Biochemist: The target is a bacterial toxin of the BrnT family.

Target sequence: MYNYAYNIQMAYQWDNNKAATNLRKHGIDFADAVSVFSDDLAITIPDERFNEERFITIGVDALGRVLVVIYTWRDQEIRLISARPATRQEQRQYFEG

Starting antibody Fv: VH: EVQLVQSGAEVKKPGESLKISCKGSGYIFSLFSLGWVRQMPGKGLEWMGIIGLQINDTRYSPSFQGQVTISADKSITTAYLQWSSLKASDTAMYYCARDPIKGIDPNIHWGQGTLVTVSS VL: DIVMTQTPLSSPVTLGQPASISCRSSQSLLDMDGDTGLYWLQQRPGQPPRLLIYEVSNRASGVPDRFSGSGAGTDFTLKISRVEAEDVGVYYCMQMVTIYGTFGGGTKVEIK

Predicted structure:
């Protein structure tokens, strides 16, 4: 029970300007997207495209959407960088994995 | 079919208030962001600001912060641009534009424009 | 703000000949997803703008294949391979990396 309460209290952070640009570009609200981190079947891989340590999680959010969420770790919190709907190929990767 | 239909041309005097509208149809209004673009006579285009309709997040470019108000009424799928006190320098064509969403609709859809003339 | 600089200001072109429009940004247009947020718009006389090219090189629906975009980093180009009378108008580059975009100053294409 305390482990679930601790996980429910897990902190998320983001830059509000980046959240606004993400909403404009992808139609995804960061506040909704954090629910993918409760998906026990989510797939997480490192993102090697940039000169910073970033991660990609493919998971299902509370609204039933398969999302791709890019983030980093900051002070033991998840810092969201972007969130978008998964493509058909990424959905297949999630469901076949 | 996506359509953005703006209110008609306005002739105003300095100091008067004004609210112009942009009605969206043919798409899920609250899914997309909608912005306003000014074109002064004989000049180029400039973004004034944008509203993220899912959460009513309104953002302004620095030149327009405090100069105009952007708002929307989702129940009638309509966005607004308003001035509390017009200046002669507000004379321009004003366009609303619906931003793209990658993977859904990459196009930018434009209203027909609203000409605002402010003169004594 | 990201400053967008277009050249030339005016491009008089003979019908059927190519036109080339340059756009330079004050900083990289690479966004946090790894996409390049550079767009080209056309504004015909008396009309609202319309999208020609999104994300550097992708033609919008209904845009003829004589329009092409290219570039990387901070330098971008729009080309019209064979200018037609209907191509008269003002062309704008635009970045959409920030919350609100910024436009280039525009390039007027006209038939000489």
């Amino acid at each position: 029970m305390y482990n679930y309460a601790y996980n429910i209290q897990m902190a998320y952070q983001w830059d509000n300007n980046k959240a606004a640009t993400n909403l404009r570009k992808h139609g995804i609200d960061f506040a909704d997207a954090v629910s993918v981190f409760s998906d026990d079947l989510a797939i997480t891989i490192p993102d090697e495209r940039f000169n910073e340590e970033r991660f990609i999680t493919i998971g299902v959010d509370a609204l039933g959407r398969v999302l791709v969420v890019i983030y980093t770790w900051r002070d033991q919190e998840i810092r969201l960088i972007s969130a978008r709907p998964a493509t058909r190929q990424e959905q297949r990767q999630y469901f076949e994995g | 079919e996506v359509q953005l239909v703006q209110s008609g041309a306005e002739v105003k005097k300095p100091g008067e208030s004004l609210k112009i509208s942009c009605k969206g149809s043919g798409y899920i209004f609250s899914l997309f962001s909608l912005g306003w673009v000014r074109q002064m006579p004989g000049k180029g285009l400039e973004w004034m600001g944008i509203i993220g309709l899912q959460i009513n997040d309104t953002r302004y470019s620095p030149s327009f912060q405090g100069q105009v108000t952007i708002s929307a009424d989702k129940s009638i799928t309509t966005a607004y641009l308003q001035w509390s006190s017009l200046k002669a320098s507000d004379t321009a064509m004003y366009y609303c534009a619906r931003d793209p969403i990658k993977g859904i609709d990459p196009n930018i859809h434009w209203g027909q424009g609203t000409l605002v003339t402010v003169s004594s | 703000d990201i400053v967008m600089t277009q050249t030339p200001l005016s491009s008089p072109v003979t019908l059927g000949q190519p036109a080339s429009i340059s756009c330079r940004s004050s900083q990289s247009l690479l966004d946090m997803d790894g996409d390049t947020g550079l767009y080209w718009l056309q504004q015909r006389p008396g009309q609202p703008p319309r999208l020609l090219i999104y994300e550097v090189s992708n033609r919008a629906s209904g845009v003829p294949d004589r329009f092409s975009g290219s570039g990387a980093g901070t330098d971008f180009t729009l080309k019209i391979s064979r200018v037609e009378a209907e191509d008269v108008g003002v062309y704008y580059c635009m970045q959409m990396v920030t919350i609100y975009g910024t436009f280039g100053g525009g390039t007027k294409v006209e038939i000489k």

Structural biologist: All structures and effects on binding described here are inferred by computation, not measured.

Biochemist: Numbering each chain sequentially, the first mutant is light D35E. How does it fare?

Structural biologist: It ranks far worse than the start, which remains the parent sequence. Light D35, in CDR-L1, lies against target K25 and forms a salt bridge with it. Glutamate keeps the charge but adds a methylene, so reach probably matters here. The mutant has no reliable pose to confirm that.

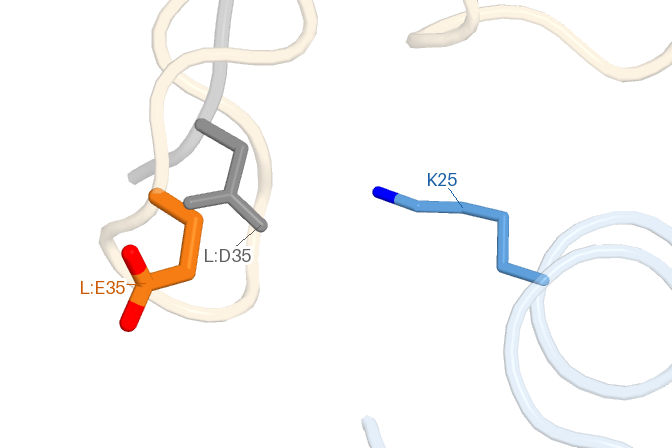
Light D35E beside target K25, with the old side chain gray, the new one orange and the target blue. These views use one predicted model apiece and draw its polar contacts as dashes; the text counts only contacts that most of the models share.

Biochemist: What about heavy D57Y?

Structural biologist: Predicted affinity falls. Heavy D57, in CDR-H2, only grazes target A20, and the tyrosine cannot be placed with confidence, so the contacts leave the loss unexplained.

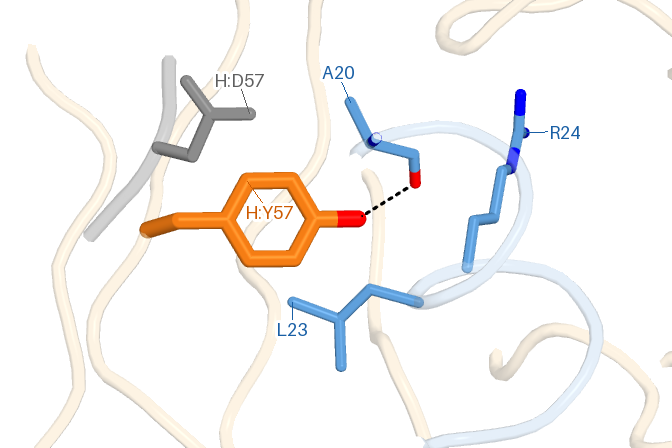
Heavy D57Y with target A20, L23 and R24.

Biochemist: How does light Y100L compare?

Structural biologist: It is far inferior by the score. Light Y100, in CDR-L3, makes only marginal contact with target R24, and the mutant's binding geometry is uncertain. The ring may support the loop or the pairing of the chains in a way leucine cannot, but that is conjecture.

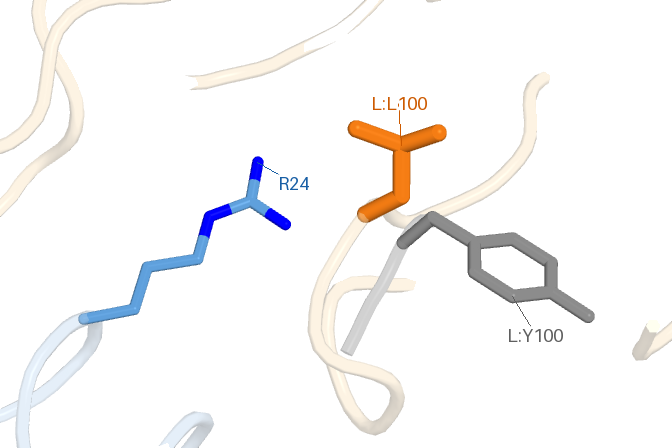
Light Y100L near target R24.

Biochemist: What does heavy D57V do?

Structural biologist: It ranks far worse. The faint contact with target A20 explains little, and no dependable pose emerges. Since both tyrosine and valine lose ground, the aspartate's charge or its influence on loop shape may matter.

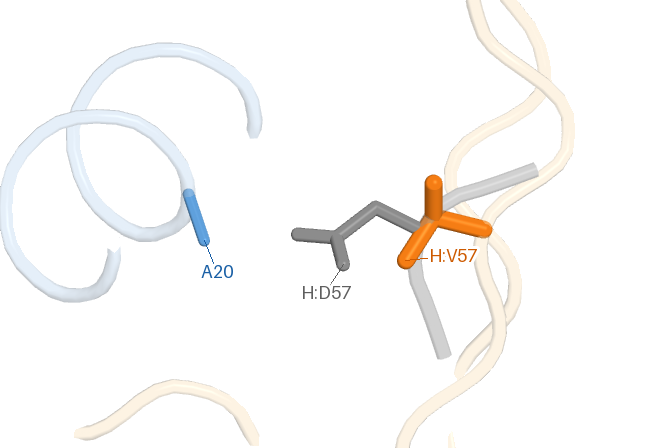
Heavy D57V near target A20.

Biochemist: And heavy D99A?

Structural biologist: That change is computed to be strongly unfavorable. Heavy D99, in CDR-H3, rests against target R24 and pairs with its positive charge. Alanine has neither the carboxylate nor the reach, so it presumably gives up packing as well as the salt bridge, though the mutant complex is too uncertain to tell.

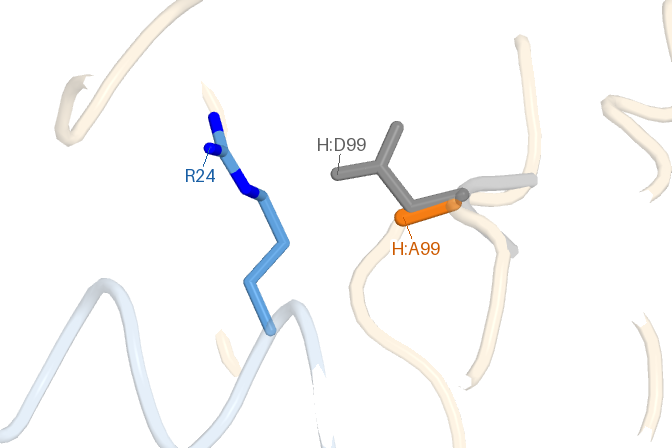
Heavy D99A overlaid on the parent sequence's pose, with target R24.

Biochemist: What happens with heavy I101M?

Structural biologist: Predicted affinity falls sharply. Heavy I101, also in CDR-H3, sits against target H26, while the methionine has no trustworthy placement. Both are hydrophobic, which suggests that the compact, branched isoleucine suits this spot better than a long, flexible chain.

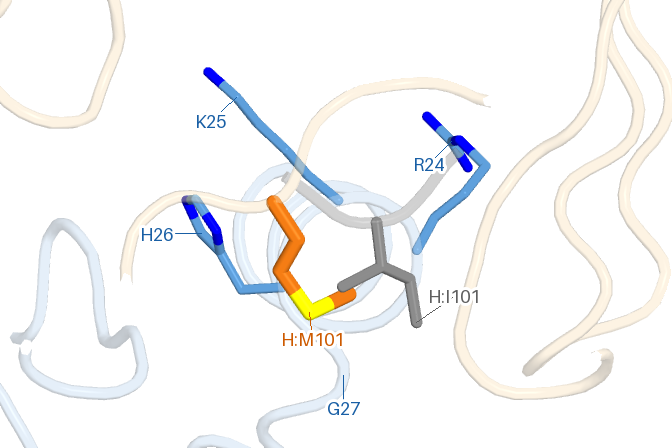
Heavy I101M with target R24, K25, H26 and G27.

Biochemist: Where does light G34Y rank?

Structural biologist: About level with the parent sequence, so it is not kept. Light G34, in CDR-L1, just brushes target F50. Tyrosine lies against target D47, R49, F50 and R54, and hydrogen bonds to D47 and R54. Heavy K102 and light D33 also gain packing with target H26. However, the backbone hydrogen bonds from light M32 to target R54 and from light D33 to target R49 disappear. The gains and losses plausibly cancel.

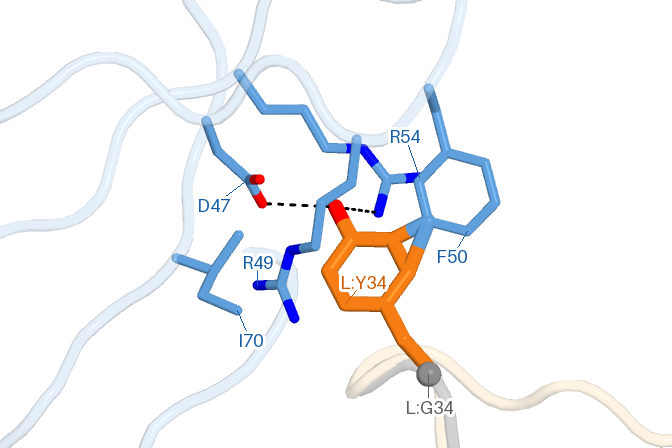
Light G34Y with target D47, R49, F50 and R54.

Biochemist: What is the effect of heavy Q54L?

Structural biologist: The mutant ranks far worse. Heavy Q54, in CDR-H2, touches target L23 and hydrogen bonds to the backbone of target G27. A leucine side chain could offer packing but cannot make that bond. This is the likely cost, although the mutant yields no clear pose.

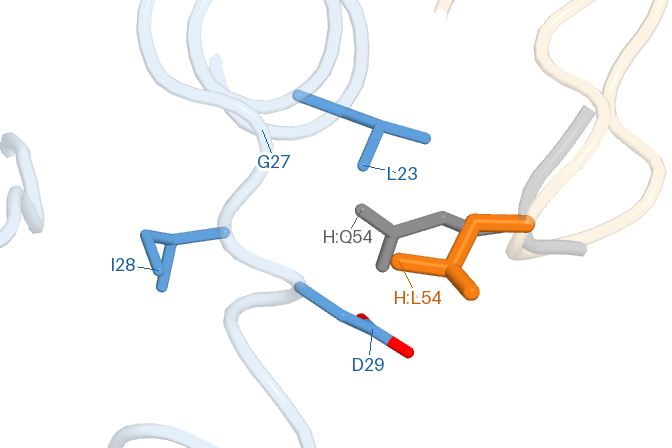
Heavy Q54L overlaid on the parent sequence's pose, with target L23, G27, I28 and D29.

Biochemist: How about heavy S33D?

Structural biologist: It is computed to be unfavorable. Heavy S33, in CDR-H1, lies against target R24. An acid beside an arginine might be expected to form a salt bridge, but no reliable arrangement is predicted. Perhaps the larger group lacks room, or is repelled by heavy D99, which already engages that arginine.

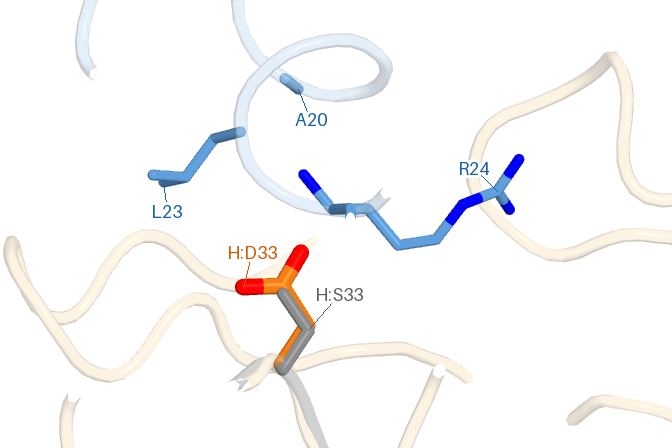
Heavy S33D overlaid on the parent sequence's pose, with target A20, L23 and R24.

Biochemist: What comes of light D33W?

Structural biologist: By the score, it is far inferior. Light D33, in CDR-L1, forms a salt bridge with target K25 and hydrogen bonds to target H26 and S82, while its backbone bonds to target R49. A bulky, neutral indole probably cannot sustain this polar network. Where it would sit is unresolved.

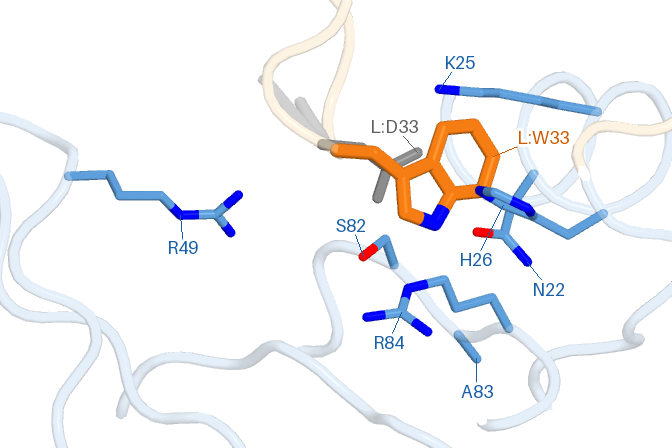
Light D33W overlaid on the parent sequence's pose, with target K25, H26, R49 and S82.

Biochemist: And light M32D?

Structural biologist: Predicted affinity rises, and this mutant becomes the parent sequence. Light M32, in CDR-L1, lies against target K18 and I81, with a backbone hydrogen bond to target R54. Aspartate keeps the contact with I81 and forms salt bridges with K18 and R54. The gain seems to come from giving these basic residues a complementary charge.

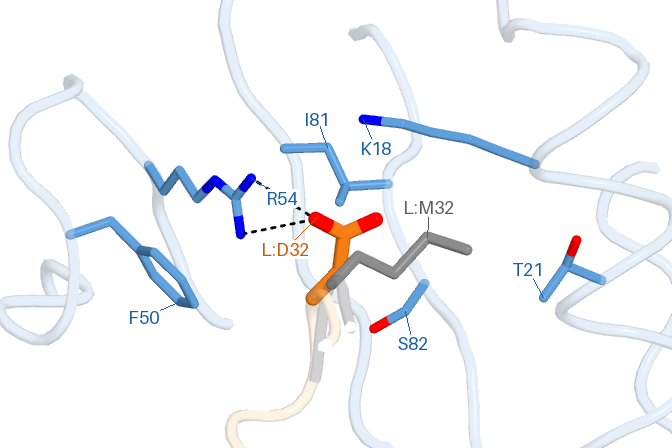
Light M32D with target K18, R54 and I81.

Biochemist: How does light D33E fare?

Structural biologist: It ranks worse than the new parent sequence. Glutamate keeps the links to target K25, H26 and S82 and adds a salt bridge with target K18, but the backbone bond to target R49 goes. Next door, light D32 loses its salt bridge with target R54 and its contact with target I81. The longer acid appears to gain contacts at its neighbor's expense.

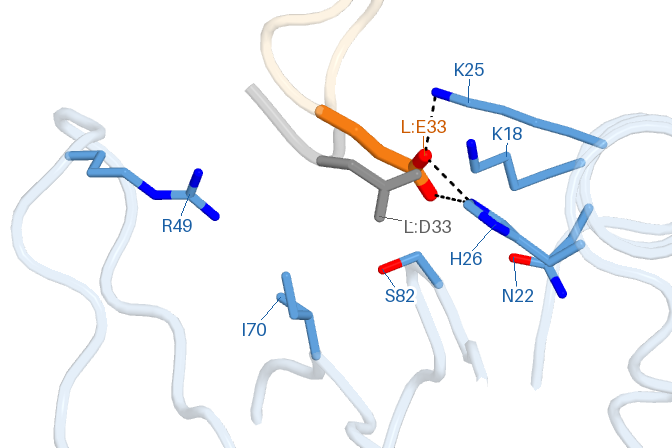
Light D33E with target K18, K25, H26, R49 and S82.

Biochemist: What about heavy G52L?

Structural biologist: The change is computed to be favorable and joins light M32D in the parent sequence. Heavy G52, in CDR-H2, hardly reaches target L23, whereas leucine settles against A20, L23 and R24 on the target helix. Heavy D99 loses its salt bridge with target R24, so covering this helical face apparently outweighs that ion pair.

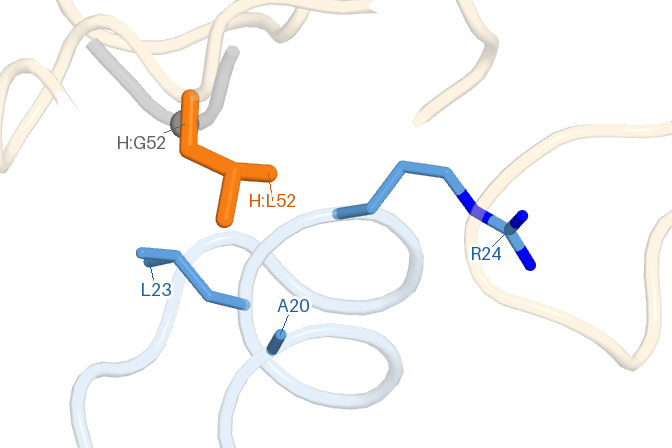
Heavy G52L with target A20, L23 and R24.

Biochemist: What does light T98S do?

Structural biologist: Predicted affinity is essentially unchanged, and threonine stays. Either residue at this CDR-L3 position hydrogen bonds to target R24 through its backbone, which may be why the methyl group matters little. Elsewhere, light D35 gains packing with target K25, while heavy L52 loses it with target L23.

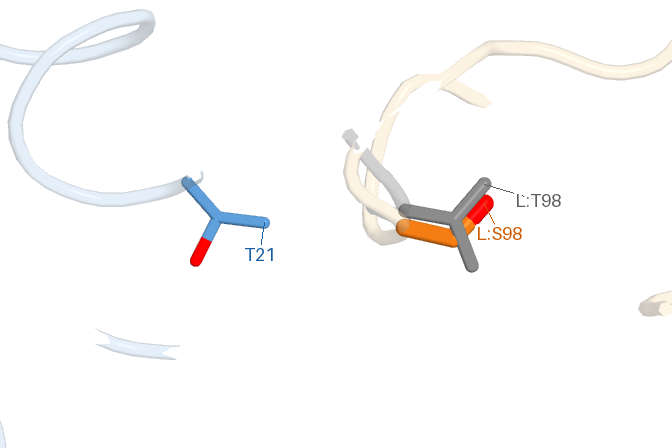
Light T98S near target T21.

Biochemist: Where does light D33Y rank?

Structural biologist: Far worse than the parent sequence. Tyrosine lies against target K25, H26 and S82 and hydrogen bonds to target N22, but it gives up the aspartate's salt bridge and hydrogen bonds. Taken with tryptophan and glutamate, this suggests that the position needs both a negative charge and a short side chain.

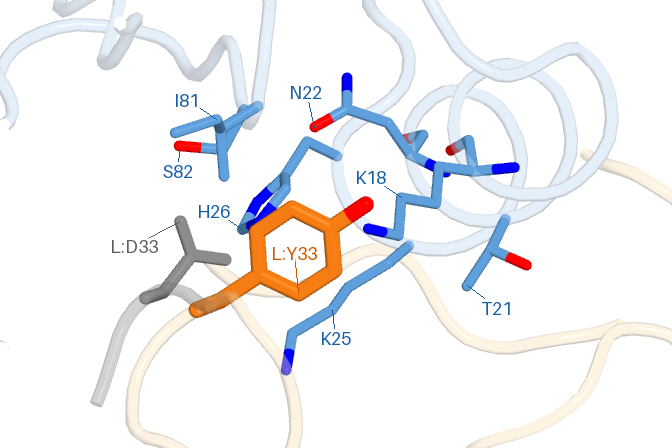
Light D33Y with target N22, K25, H26 and S82.

Biochemist: What happens with light G101I?

Structural biologist: It is superior by the score and is carried into the parent sequence. Light G101, in CDR-L3, has no consistent target contact, and isoleucine only skims target R24. Elsewhere, heavy R59 gains a hydrogen bond to the backbone of target N16, and the backbone of light I99 gains one to target T21. Packing is lost between heavy S33 and target R24, and between light I99 and target T21. The benefit may be indirect, with isoleucine steadying a loop that glycine leaves flexible.

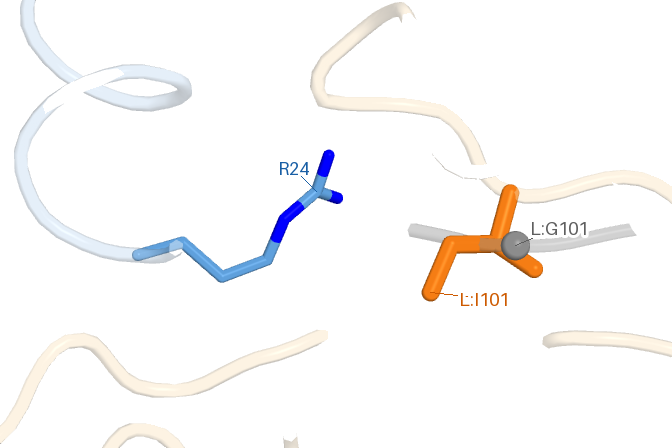
Light G101I near target R24.

Biochemist: And light I99F?

Structural biologist: Predicted affinity falls, so isoleucine stays. Light I99, in CDR-L3, touches target A20 and bonds through its backbone to target T21 and R24. Phenylalanine keeps these contacts and reaches target N17, and light I101 gains packing with target R24. But that arginine loses its contact with heavy L52 and its bond to the backbone of light M96, and heavy R59 loses its bond to target N16. The larger ring may nudge the helix away from its other partners.

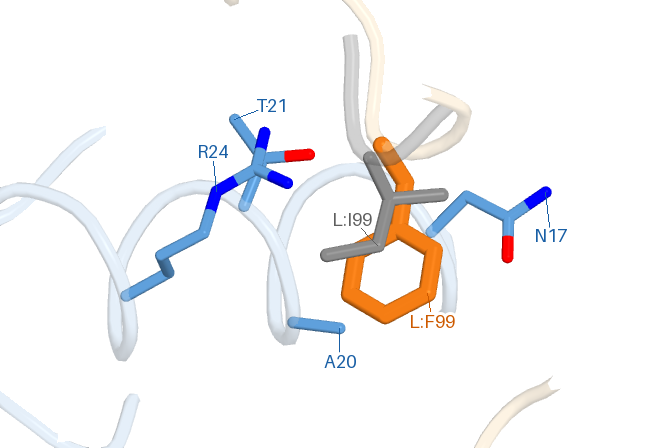
Light I99F with target N17, A20, T21 and R24.

Biochemist: Which design is best overall?

Structural biologist: The one combining light M32D, heavy G52L and light G101I. It ranks far better than the start, and its interface is predicted with confidence.

Final sequence: VH: EVQLVQSGAEVKKPGESLKISCKGSGYIFSLFSLGWVRQMPGKGLEWMGIILLQINDTRYSPSFQGQVTISADKSITTAYLQWSSLKASDTAMYYCARDPIKGIDPNIHWGQGTLVTVSS VL: DIVMTQTPLSSPVTLGQPASISCRSSQSLLDDDGDTGLYWLQQRPGQPPRLLIYEVSNRASGVPDRFSGSGAGTDFTLKISRVEAEDVGVYYCMQMVTIYITFGGGTKVEIK

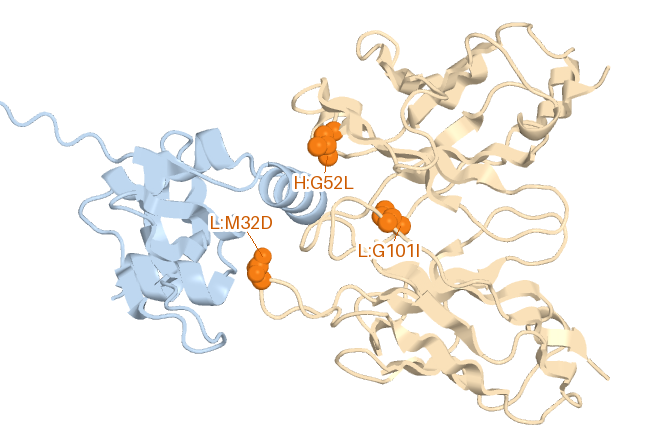
The whole final complex, with the target pale blue, the binder pale orange and the side chains that differ from the start as orange spheres.

Biochemist: So what does this target want from a binder?

Structural biologist: The predictions favor short acids in CDR-L1 facing the target's basic residues. Light D31, D33 and D35 gather around target K25, and light D32 pairs with target K18 and R54. Length seems to count alongside charge, since glutamate ranks below aspartate at light 33 and 35.

Along target A20, L23 and R24, they favor branched aliphatic side chains, as supplied by heavy I50, L52 and I55 and light I99, with heavy I101 against target H26. Target R24 also rests against heavy D99 and bonds to the backbone of light M96, T98 and I99, in a loop where isoleucine is preferred to glycine at light 101. Polar side chains anchor the ends of the helix, heavy Q54 at target G27 and heavy R59 at target N16 and N17.

The predictions argue against aromatic rings at light 33 and 99, aspartate at heavy 33, leucine at heavy 54, alanine at heavy 99 and methionine at heavy 101. They also favor keeping heavy D57 and light Y100, although both scarcely meet the target. Wherever a larger side chain adds contacts, that gain has to be weighed against what the rest of the interface loses.